The target is UPF0102 protein DEB73_01875 from Candidatus Magasanikbacteria; the sequence shown may be only one of its domains.

Target: MNNRQLGQYGEKIAAQFLERRDFNIVFRNFQTRWGEIDLVAEKAGRLHFVEVKTRSGIDYGAGEEAIGRLKQQRLLGAAKMYIAKFQPSEKFYQIDSISLLLNKVQKTAKIRYLENIVSEG
Starting binder: GRKMTKKEFDELVKLMIKAALEGGLSEEDKEKVKELAKSKDFYPKLNKAYKEAKKEMAASGKLSKKEYNRLLGEAKTLLYNIVQ

Computed backbone of the complex, before any changes:
Amino acid sequence: MNNRQLGQYGEKIAAQFLERRDFNIVFRNFQTRWGEIDLVAEKAGRLHFVEVKTRSGIDYGAGEEAIGRLKQQRLLGAAKMYIAKFQPSEKFYQIDSISLLLNKVQKTAKIRYLENIVSEG
Amino acid sequence: GRKMTKKEFDELVKLMIKAALEGGLSEEDKEKVKELAKSKDFYPKLNKAYKEAKKEMAASGKLSKKEYNRLLGEAKTLLYNIVQ
């Protein structure tokens, strides 16, 4: 499985994870010149702009890396572009991340959902 | 640019539902989407068409809420990509 296929598979798992938790996936792979949003989801009148990180290989006990400041800025810019373009009725939004660690031997996935990973001050 | 008419918006809603139910659009219907995208308010209207299509599919009772929400999210993405 190449990196593109791994990312697509991870996004499918992340979307299913959100759907099981009563999110509606309202958009996938929103691209801008500033950055990309992997999933746009809605729940209870709030938009969630979700970054999906997929890894495979050795399962770590150590904490996974936080999304760096530059990437956080790119996610915020892309989210603002989505809002400006589509003019959604939802009044509130947040930026979340889902980290997936795939275990190819056991054919399992460890999922970590972190809400509200970007602050606007 | 010009604003989308009511007739054009109704067509966009029908295209959204068709894309959701069939998993795609014919080349003829893709050209209709591209023509509608010439309207200056296409993207806000695409979002409104998604909401209106959701109301129609809910009222039909043919699909569960989870089913039509998934299909319509995919359809919205597809229609956006047609015009990129």

Everything below, structures and outcomes alike, was computed by modelling the complex and judging its interface; nothing was measured.

### Variant 1: Y43E + G73I

Y43 sits on the binder's helix 3, where its ring packed against the target's K85 and F86. G73, on helix 4, came only marginally near the target's I25 and V26. The mutations put an acid at 43 and a bulky aliphatic at 73.

Seemingly, the Y43E + G73I variant's predicted affinity for the target is much lower than the baseline's, so the starting design stayed in place. Neither new side chain could be placed reliably. A likely factor is that glutamate has no ring to offer F86, but the added bulk at 73 may have hurt too, and the pair can't be separated here.

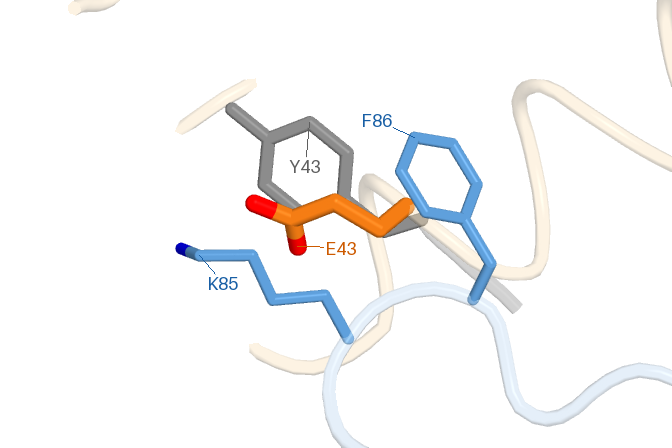
Close-up of Y43E near the target's K85 and F86, with the old side chain in gray, the new one in orange and the target's residues in blue. The close-ups each come from a single predicted structure, whose polar contacts are dashed; the text goes by what most predictions agree on, which may be fewer bonds.

### Variant 2: P44V + E74D

P44, on helix 3, packed on the target's Q87. E74, on helix 4, was just within reach of the target's R28. Valine is still small and nonpolar, and aspartate keeps the negative charge on a shorter side chain.

If the binder takes on P44V and E74D, its engagement with the target will likely be enhanced, and both mutations went into the baseline. V44 still packed on Q87, while D74 now formed a salt bridge with R28. That new charge pairing is the obvious candidate for the gain, though the two mutations were never tested apart.

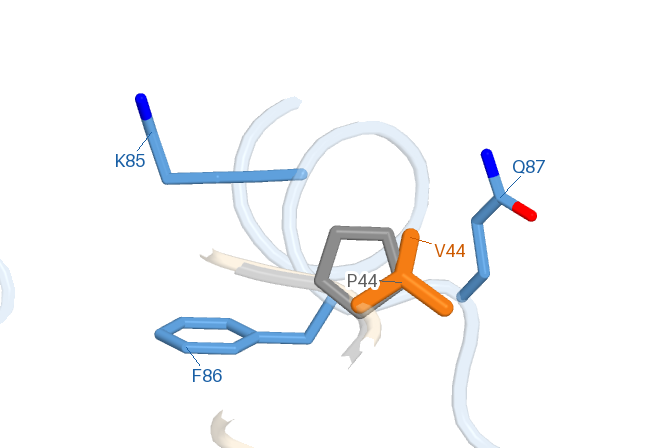
Close-up of P44V, with the target's K85, F86 and Q87 drawn.

### Variant 3: N69Y + R70Y

These are neighbors on helix 4. N69 hydrogen-bonded to and packed on the target's N24, and R70 held a salt bridge with the target's E19. Both became tyrosine.

Logged N69Y + R70Y. Predicted affinity for the target: much worsened, so the baseline didn't move. The model gave no trustworthy position for either tyrosine. Tyrosine is uncharged at neutral pH, so it can't replace arginine's salt bridge to E19, which probably accounts for part of the loss.

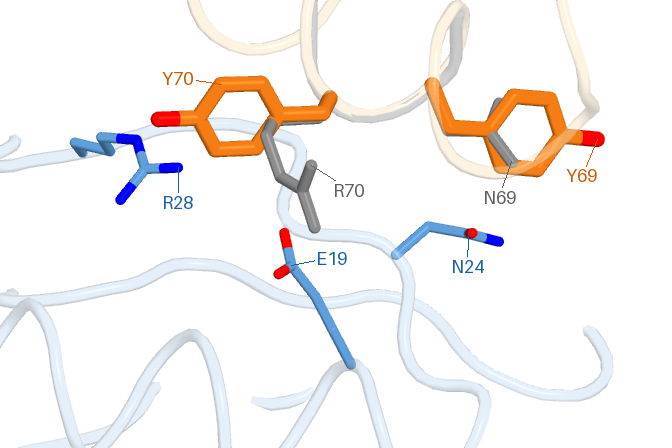
Close-up of N69Y and R70Y, with the target's E19, N24 and R28 drawn.

### Variant 4: N69R + Y80W

N69 was again the residue bonded to the target's N24. Y80, further along helix 4, packed on a mostly aromatic patch of the target: F27, F30, K85 and F86. The mutations brought in a long positive charge at 69 and a larger aromatic at 80.

The N69R + Y80W variant's predicted grip on the target is far looser than before, and it was dropped. Both new residues were left without a dependable placement. Tryptophan is still aromatic, so ring character alone evidently didn't rescue the pair; its extra size may have been a poor fit, but N69R could equally be to blame.

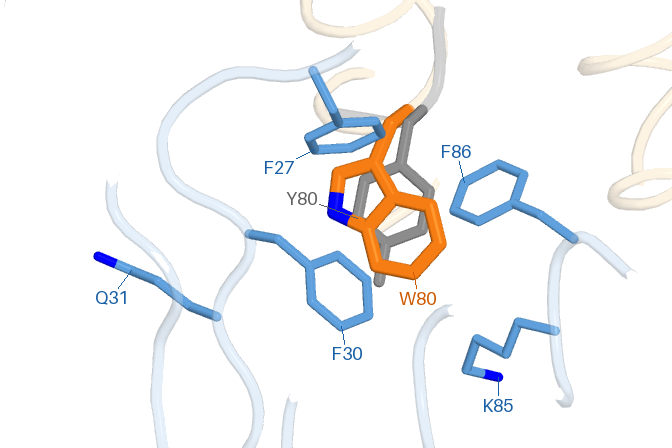
Close-up of Y80W, with the target's F27, F30, Q31, K85 and F86 drawn.

### Variant 5: K66P + K76R

Both positions are on helix 4. In the baseline K66 only skirted the target's E19. K76 was much busier: it packed on the target's F27 and F86 and hydrogen-bonded to Y82.

Entry — K66P + K76R, binder against the target: a large predicted regression from the baseline, which was kept. Neither residue's new contacts could be read with confidence. Proline is a well-known helix disruptor, so K66P may have disturbed the helix that carries much of the interface. The result says little about K76R by itself.

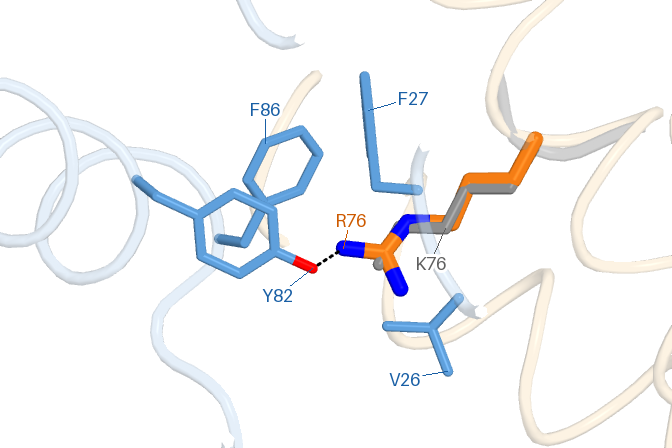
Close-up of K76R, with the target's V26, F27, Y82 and F86 drawn.

### Variant 6: S39A + L71A

S39 is in a loop and L71 is on helix 4. Neither had a lasting contact with the target. Both became alanine, which removes a hydroxyl at 39 and trims a large aliphatic at 71.

Computed S39A + L71A vs. the baseline; predicted outcome positive for binding, and the pair was carried forward. The alanines didn't touch the target steadily either, so the contacts don't explain the gain. An effect inside the binder is possible, but nothing here shows it.

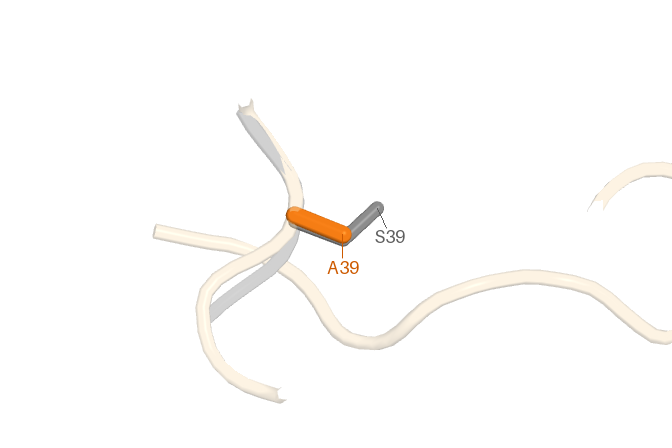
Close-up of S39A, where no target residue is close enough to be drawn.

### Variant 7: N47L + K76R

N47, on helix 3, packed on the target's F86. K76 still had its contacts with F27 and F86 and its hydrogen bond to Y82. Leucine is greasier than asparagine; arginine keeps lysine's charge in a bulkier head group.

Seemingly, the N47L + K76R variant's predicted affinity for the target is much lower than the baseline's, and neither mutation was kept. The new side chains had no reliable pose. Since K76R keeps the positive charge, charge alone was apparently not enough to hold this site together, though N47L may share the blame.

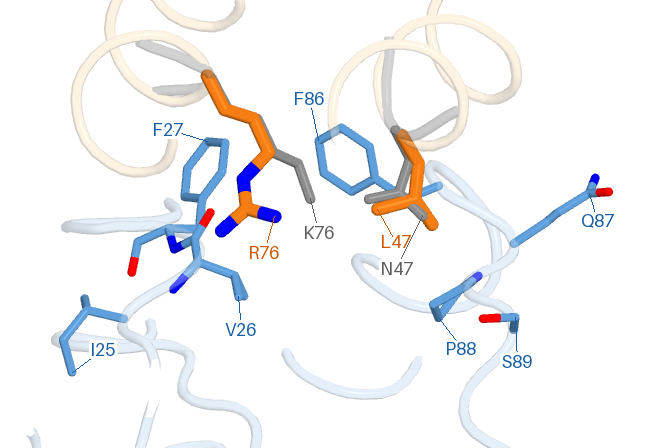
Close-up of K76R and N47L, with the variant laid onto the earlier design's pose and the target's I25, V26, F27, F86, Q87, P88 and S89 drawn.

### Variant 8: Y43Q + G73I

Y43 still packed on the target's K85 and F86, and G73 still sat at the edge of I25 and V26. This time position 43 received a neutral, polar side chain alongside the same isoleucine at 73.

If the binder takes on Y43Q and G73I, its engagement with the target will likely be badly impaired, so the baseline stood. Again, neither residue settled into a believable position. Glutamine, like glutamate, lacks a ring to lay against F86, which fits the loss, but G73I was present both times and remains a suspect.

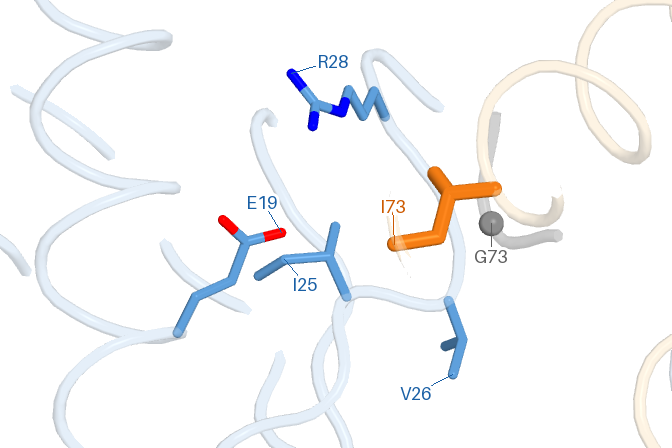
Close-up of G73I, with the target's E19, I25, V26 and R28 drawn.

### Variant 9: Y50K + K76F

Y50, on helix 3, packed on the target's V26. K76 combined its packing on F27 and F86 with the hydrogen bond to Y82. The mutations swapped an aromatic for a charge at one site and a charge for an aromatic at the other.

Logged Y50K + K76F. Predicted affinity for the target: much worsened, and the variant was discarded. F76 did keep its packing on F27 and F86, but phenylalanine has no polar group to bond with Y82. K50 only grazed V26, and T77 lost its packing on R28. The lost polar contact at 76 is a reasonable part of the explanation, not a proven one.

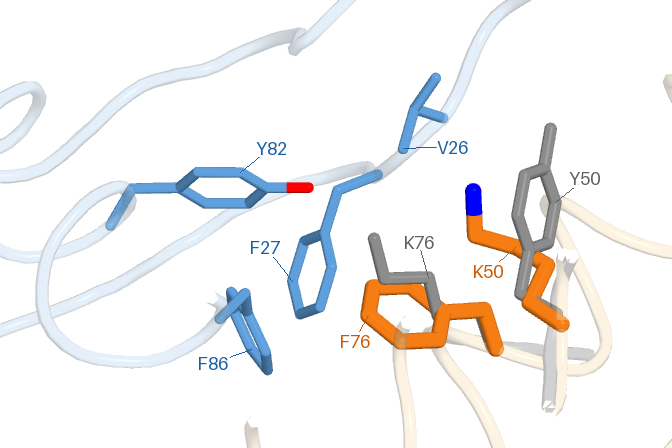
Close-up of K76F and Y50K, with the target's V26, F27, Y82 and F86 drawn.

### Variant 10: Y43W + K76Y

Here Y43, packed on K85 and F86, became a larger aromatic. K76, with its F27, F86 and Y82 contacts, became tyrosine, which has both a ring and a hydroxyl.

The Y43W + K76Y variant's predicted grip on the target is far looser than before, and the baseline was unchanged. Neither ring was placed with any certainty. Tyrosine lacks lysine's positive charge and flexible chain, which may matter at 76, but the pairing leaves Y43W unjudged.

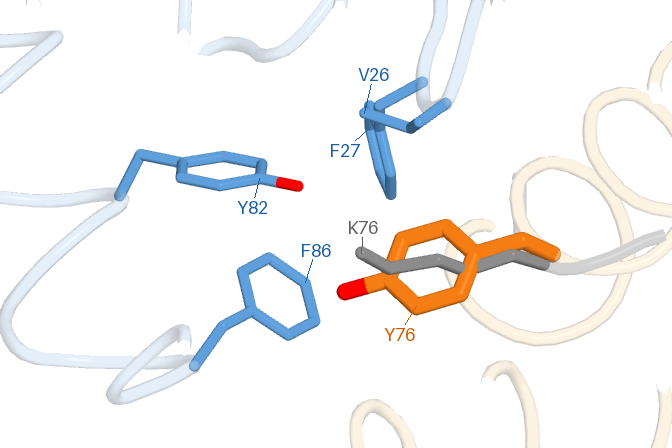
Close-up of K76Y, with the variant laid onto the earlier design's pose and the target's V26, F27, Y82 and F86 drawn.

### Variant 11: R70N

This was a single mutation. R70, on helix 4, made a salt bridge with the target's E19, and asparagine is shorter and neutral.

Entry — R70N, binder against the target: a large predicted regression from the baseline, so arginine stayed. N70 still packed on E19, but the salt bridge was gone. With nothing else changed, the loss belongs to this position, and the missing positive charge is the likeliest reason.

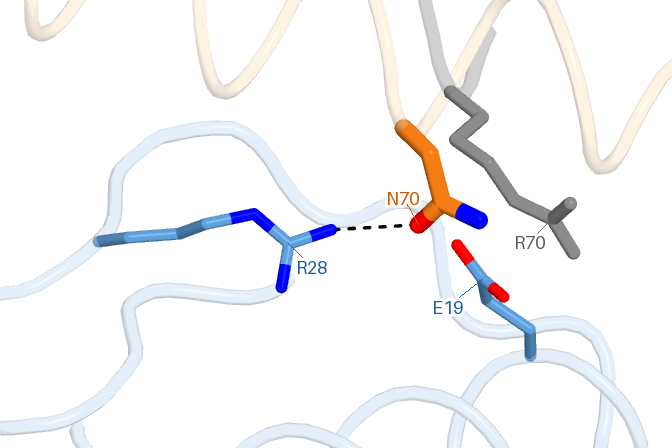
Close-up of R70N, with the target's E19 and R28 drawn.

### Variant 12: L46F

L46, on helix 3, made only slight contact with the target's F86. Phenylalanine adds a ring and more bulk.

Computed L46F vs. the baseline; predicted outcome strongly negative for binding, and leucine was retained. F46 did pack on F86, yet K76 lost its own packing there and Y80 lost its packing on K85. The larger ring probably crowded out neighbors that were already doing useful work.

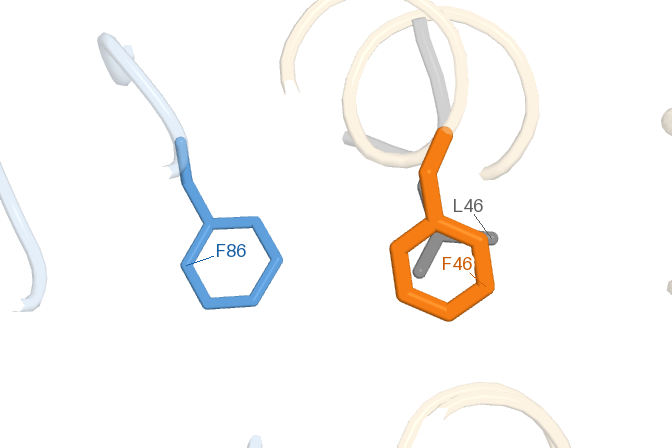
Close-up of L46F, with the target's F86 drawn.

### Variant 13: Y50K

Y50, packed on the target's V26, was changed to lysine again, this time alone.

Seemingly, the Y50K variant's predicted affinity for the target is much lower than the baseline's, and tyrosine was kept. K50 had no dependable pose. V26 is a nonpolar residue, so a charged side chain is probably a poor substitute for tyrosine's ring. This also shows that Y50K is harmful in the model without any help from K76F.

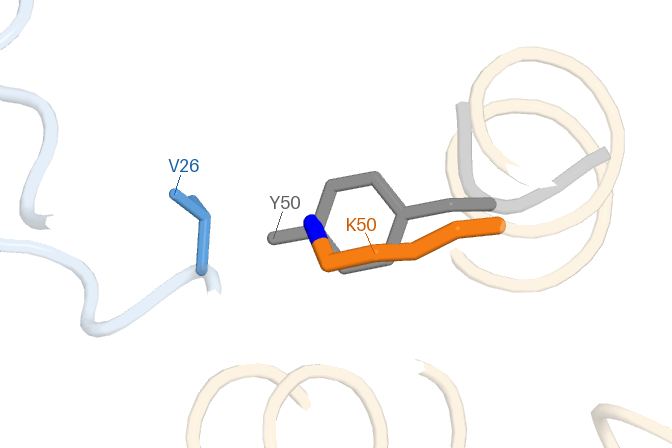
Close-up of Y50K, with the target's V26 drawn.

### Variant 14: Y43G + R70Q

Y43 packed on K85 and F86, and R70 paired with E19. Glycine removes the side chain at 43 entirely, and glutamine is polar but uncharged at 70.

If the binder takes on Y43G and R70Q, its engagement with the target will likely be severely impaired, so neither was adopted. The model was unsure of both sites. Glutamine can't form a salt bridge with E19, in line with R70N, while the share due to Y43G stays unknown.

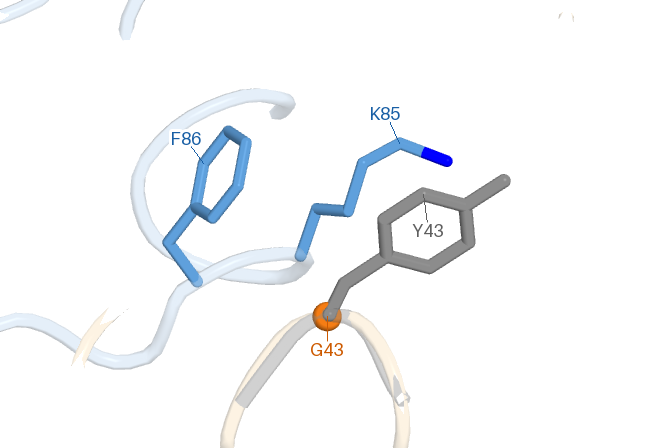
Close-up of Y43G, with the variant laid onto the earlier design's pose and the target's K85 and F86 drawn.

### Variant 15: K54L + R70L

K54, on helix 3, was only peripherally near the target's N24. R70 held its salt bridge with E19. Both became leucine.

Logged K54L + R70L. Predicted affinity for the target: much worsened, and the baseline remained. L70 packed on E19 and I25, and L54 stayed at the fringe of N24. Y50 even gained a hydrogen bond to the backbone of I25, and K65 a salt bridge with D22. Those extras evidently didn't compensate, perhaps because leucine leaves E19's charge unpaired at 70.

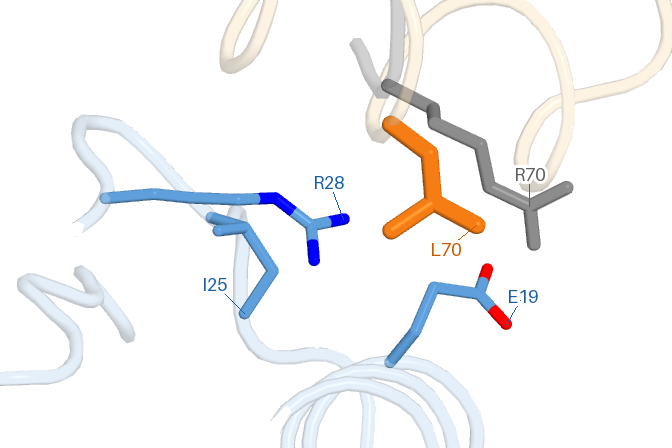
Close-up of R70L, with the target's E19, I25 and R28 drawn.

### Variant 16: K51E

K51, on helix 3, formed a salt bridge with the target's E90. Glutamate reverses its charge.

The K51E variant's predicted grip on the target is tighter than before, and it became the baseline. That is surprising from the contacts: E51 sits near E90 with the same negative charge, which should be mildly unfavorable. The contacts don't explain the gain.

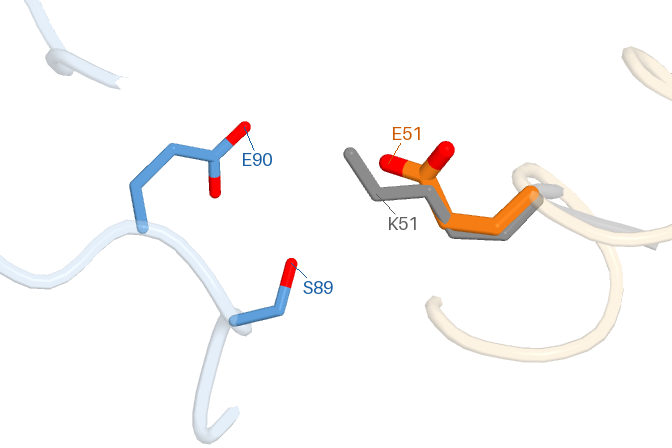
Close-up of K51E, with the target's S89 and E90 drawn.

### Variant 17: N69Y + R70G

N69 hydrogen-bonded to and packed on N24, and R70 paired with E19. Tyrosine went in at 69, and glycine stripped the side chain from 70.

Entry — N69Y + R70G, binder against the target: a large predicted regression from the baseline, which therefore stood. Y69 still packed on N24 but no longer hydrogen-bonded to it, and G70 had no steady contact. Losing the charge pairing with E19 is the likeliest contributor, given R70N.

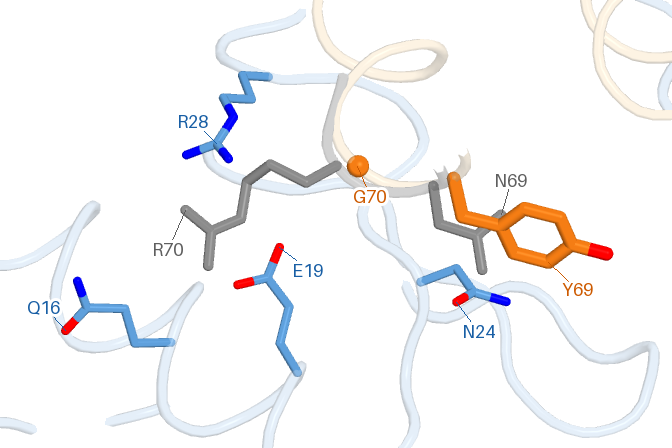
Close-up of N69Y and R70G, with the target's Q16, E19, N24 and R28 drawn.

### The design that came out on top

The overall best is the K51E variant, which carries P44V, E74D, S39A, L71A and K51E. It is predicted to bind far better than the starting design, with a confidently modelled interface.

Final binder: GRKMTKKEFDELVKLMIKAALEGGLSEEDKEKVKELAKAKDFYVKLNKAYEEAKKEMAASGKLSKKEYNRALGDAKTLLYNIVQ

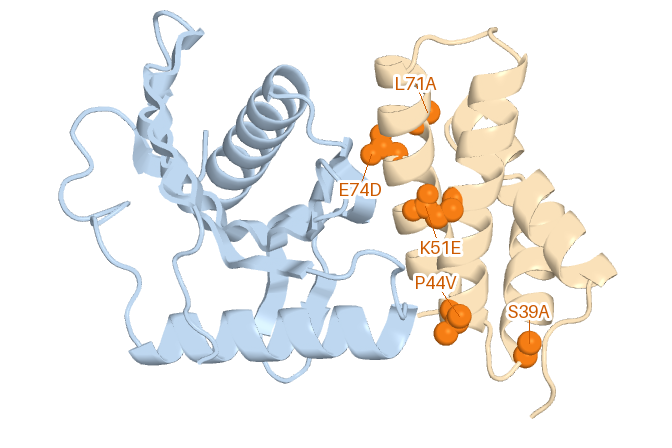
The whole final complex, with the target in pale blue, the binder in pale orange and the side chains that differ from the start as orange spheres.

### What this target wants from a binder

The predictions favor a binder that covers the target's F27, F30 and F86 while pairing with the charges around them. The clearest requirement is arginine at 70, facing E19: all five replacements lost badly, including asparagine on its own. Tyrosine at 50, against V26, is also well supported, since lysine failed there alone.

Lysine at 76 touches F27, F86 and Y82 together, and arginine, phenylalanine and tyrosine all fell short, though always with a partner mutation. Tyrosine at 43 and 80 and asparagine at 69 look worth keeping on similar, less isolated evidence. Leucine at 46 is better left alone, because a bigger ring there cost neighboring contacts.

A small nonpolar residue at 44 and an aspartate at 74, near R28, are favored as a pair. Glutamate at 51 is favored too, for reasons the contacts don't show, as are the alanines at 39 and 71. What to avoid is losing the positive charge at 70, putting a charge against V26, or crowding F86. Proline at 66 and isoleucine at 73 appeared only in losing combinations, so they are cautions, not settled rules.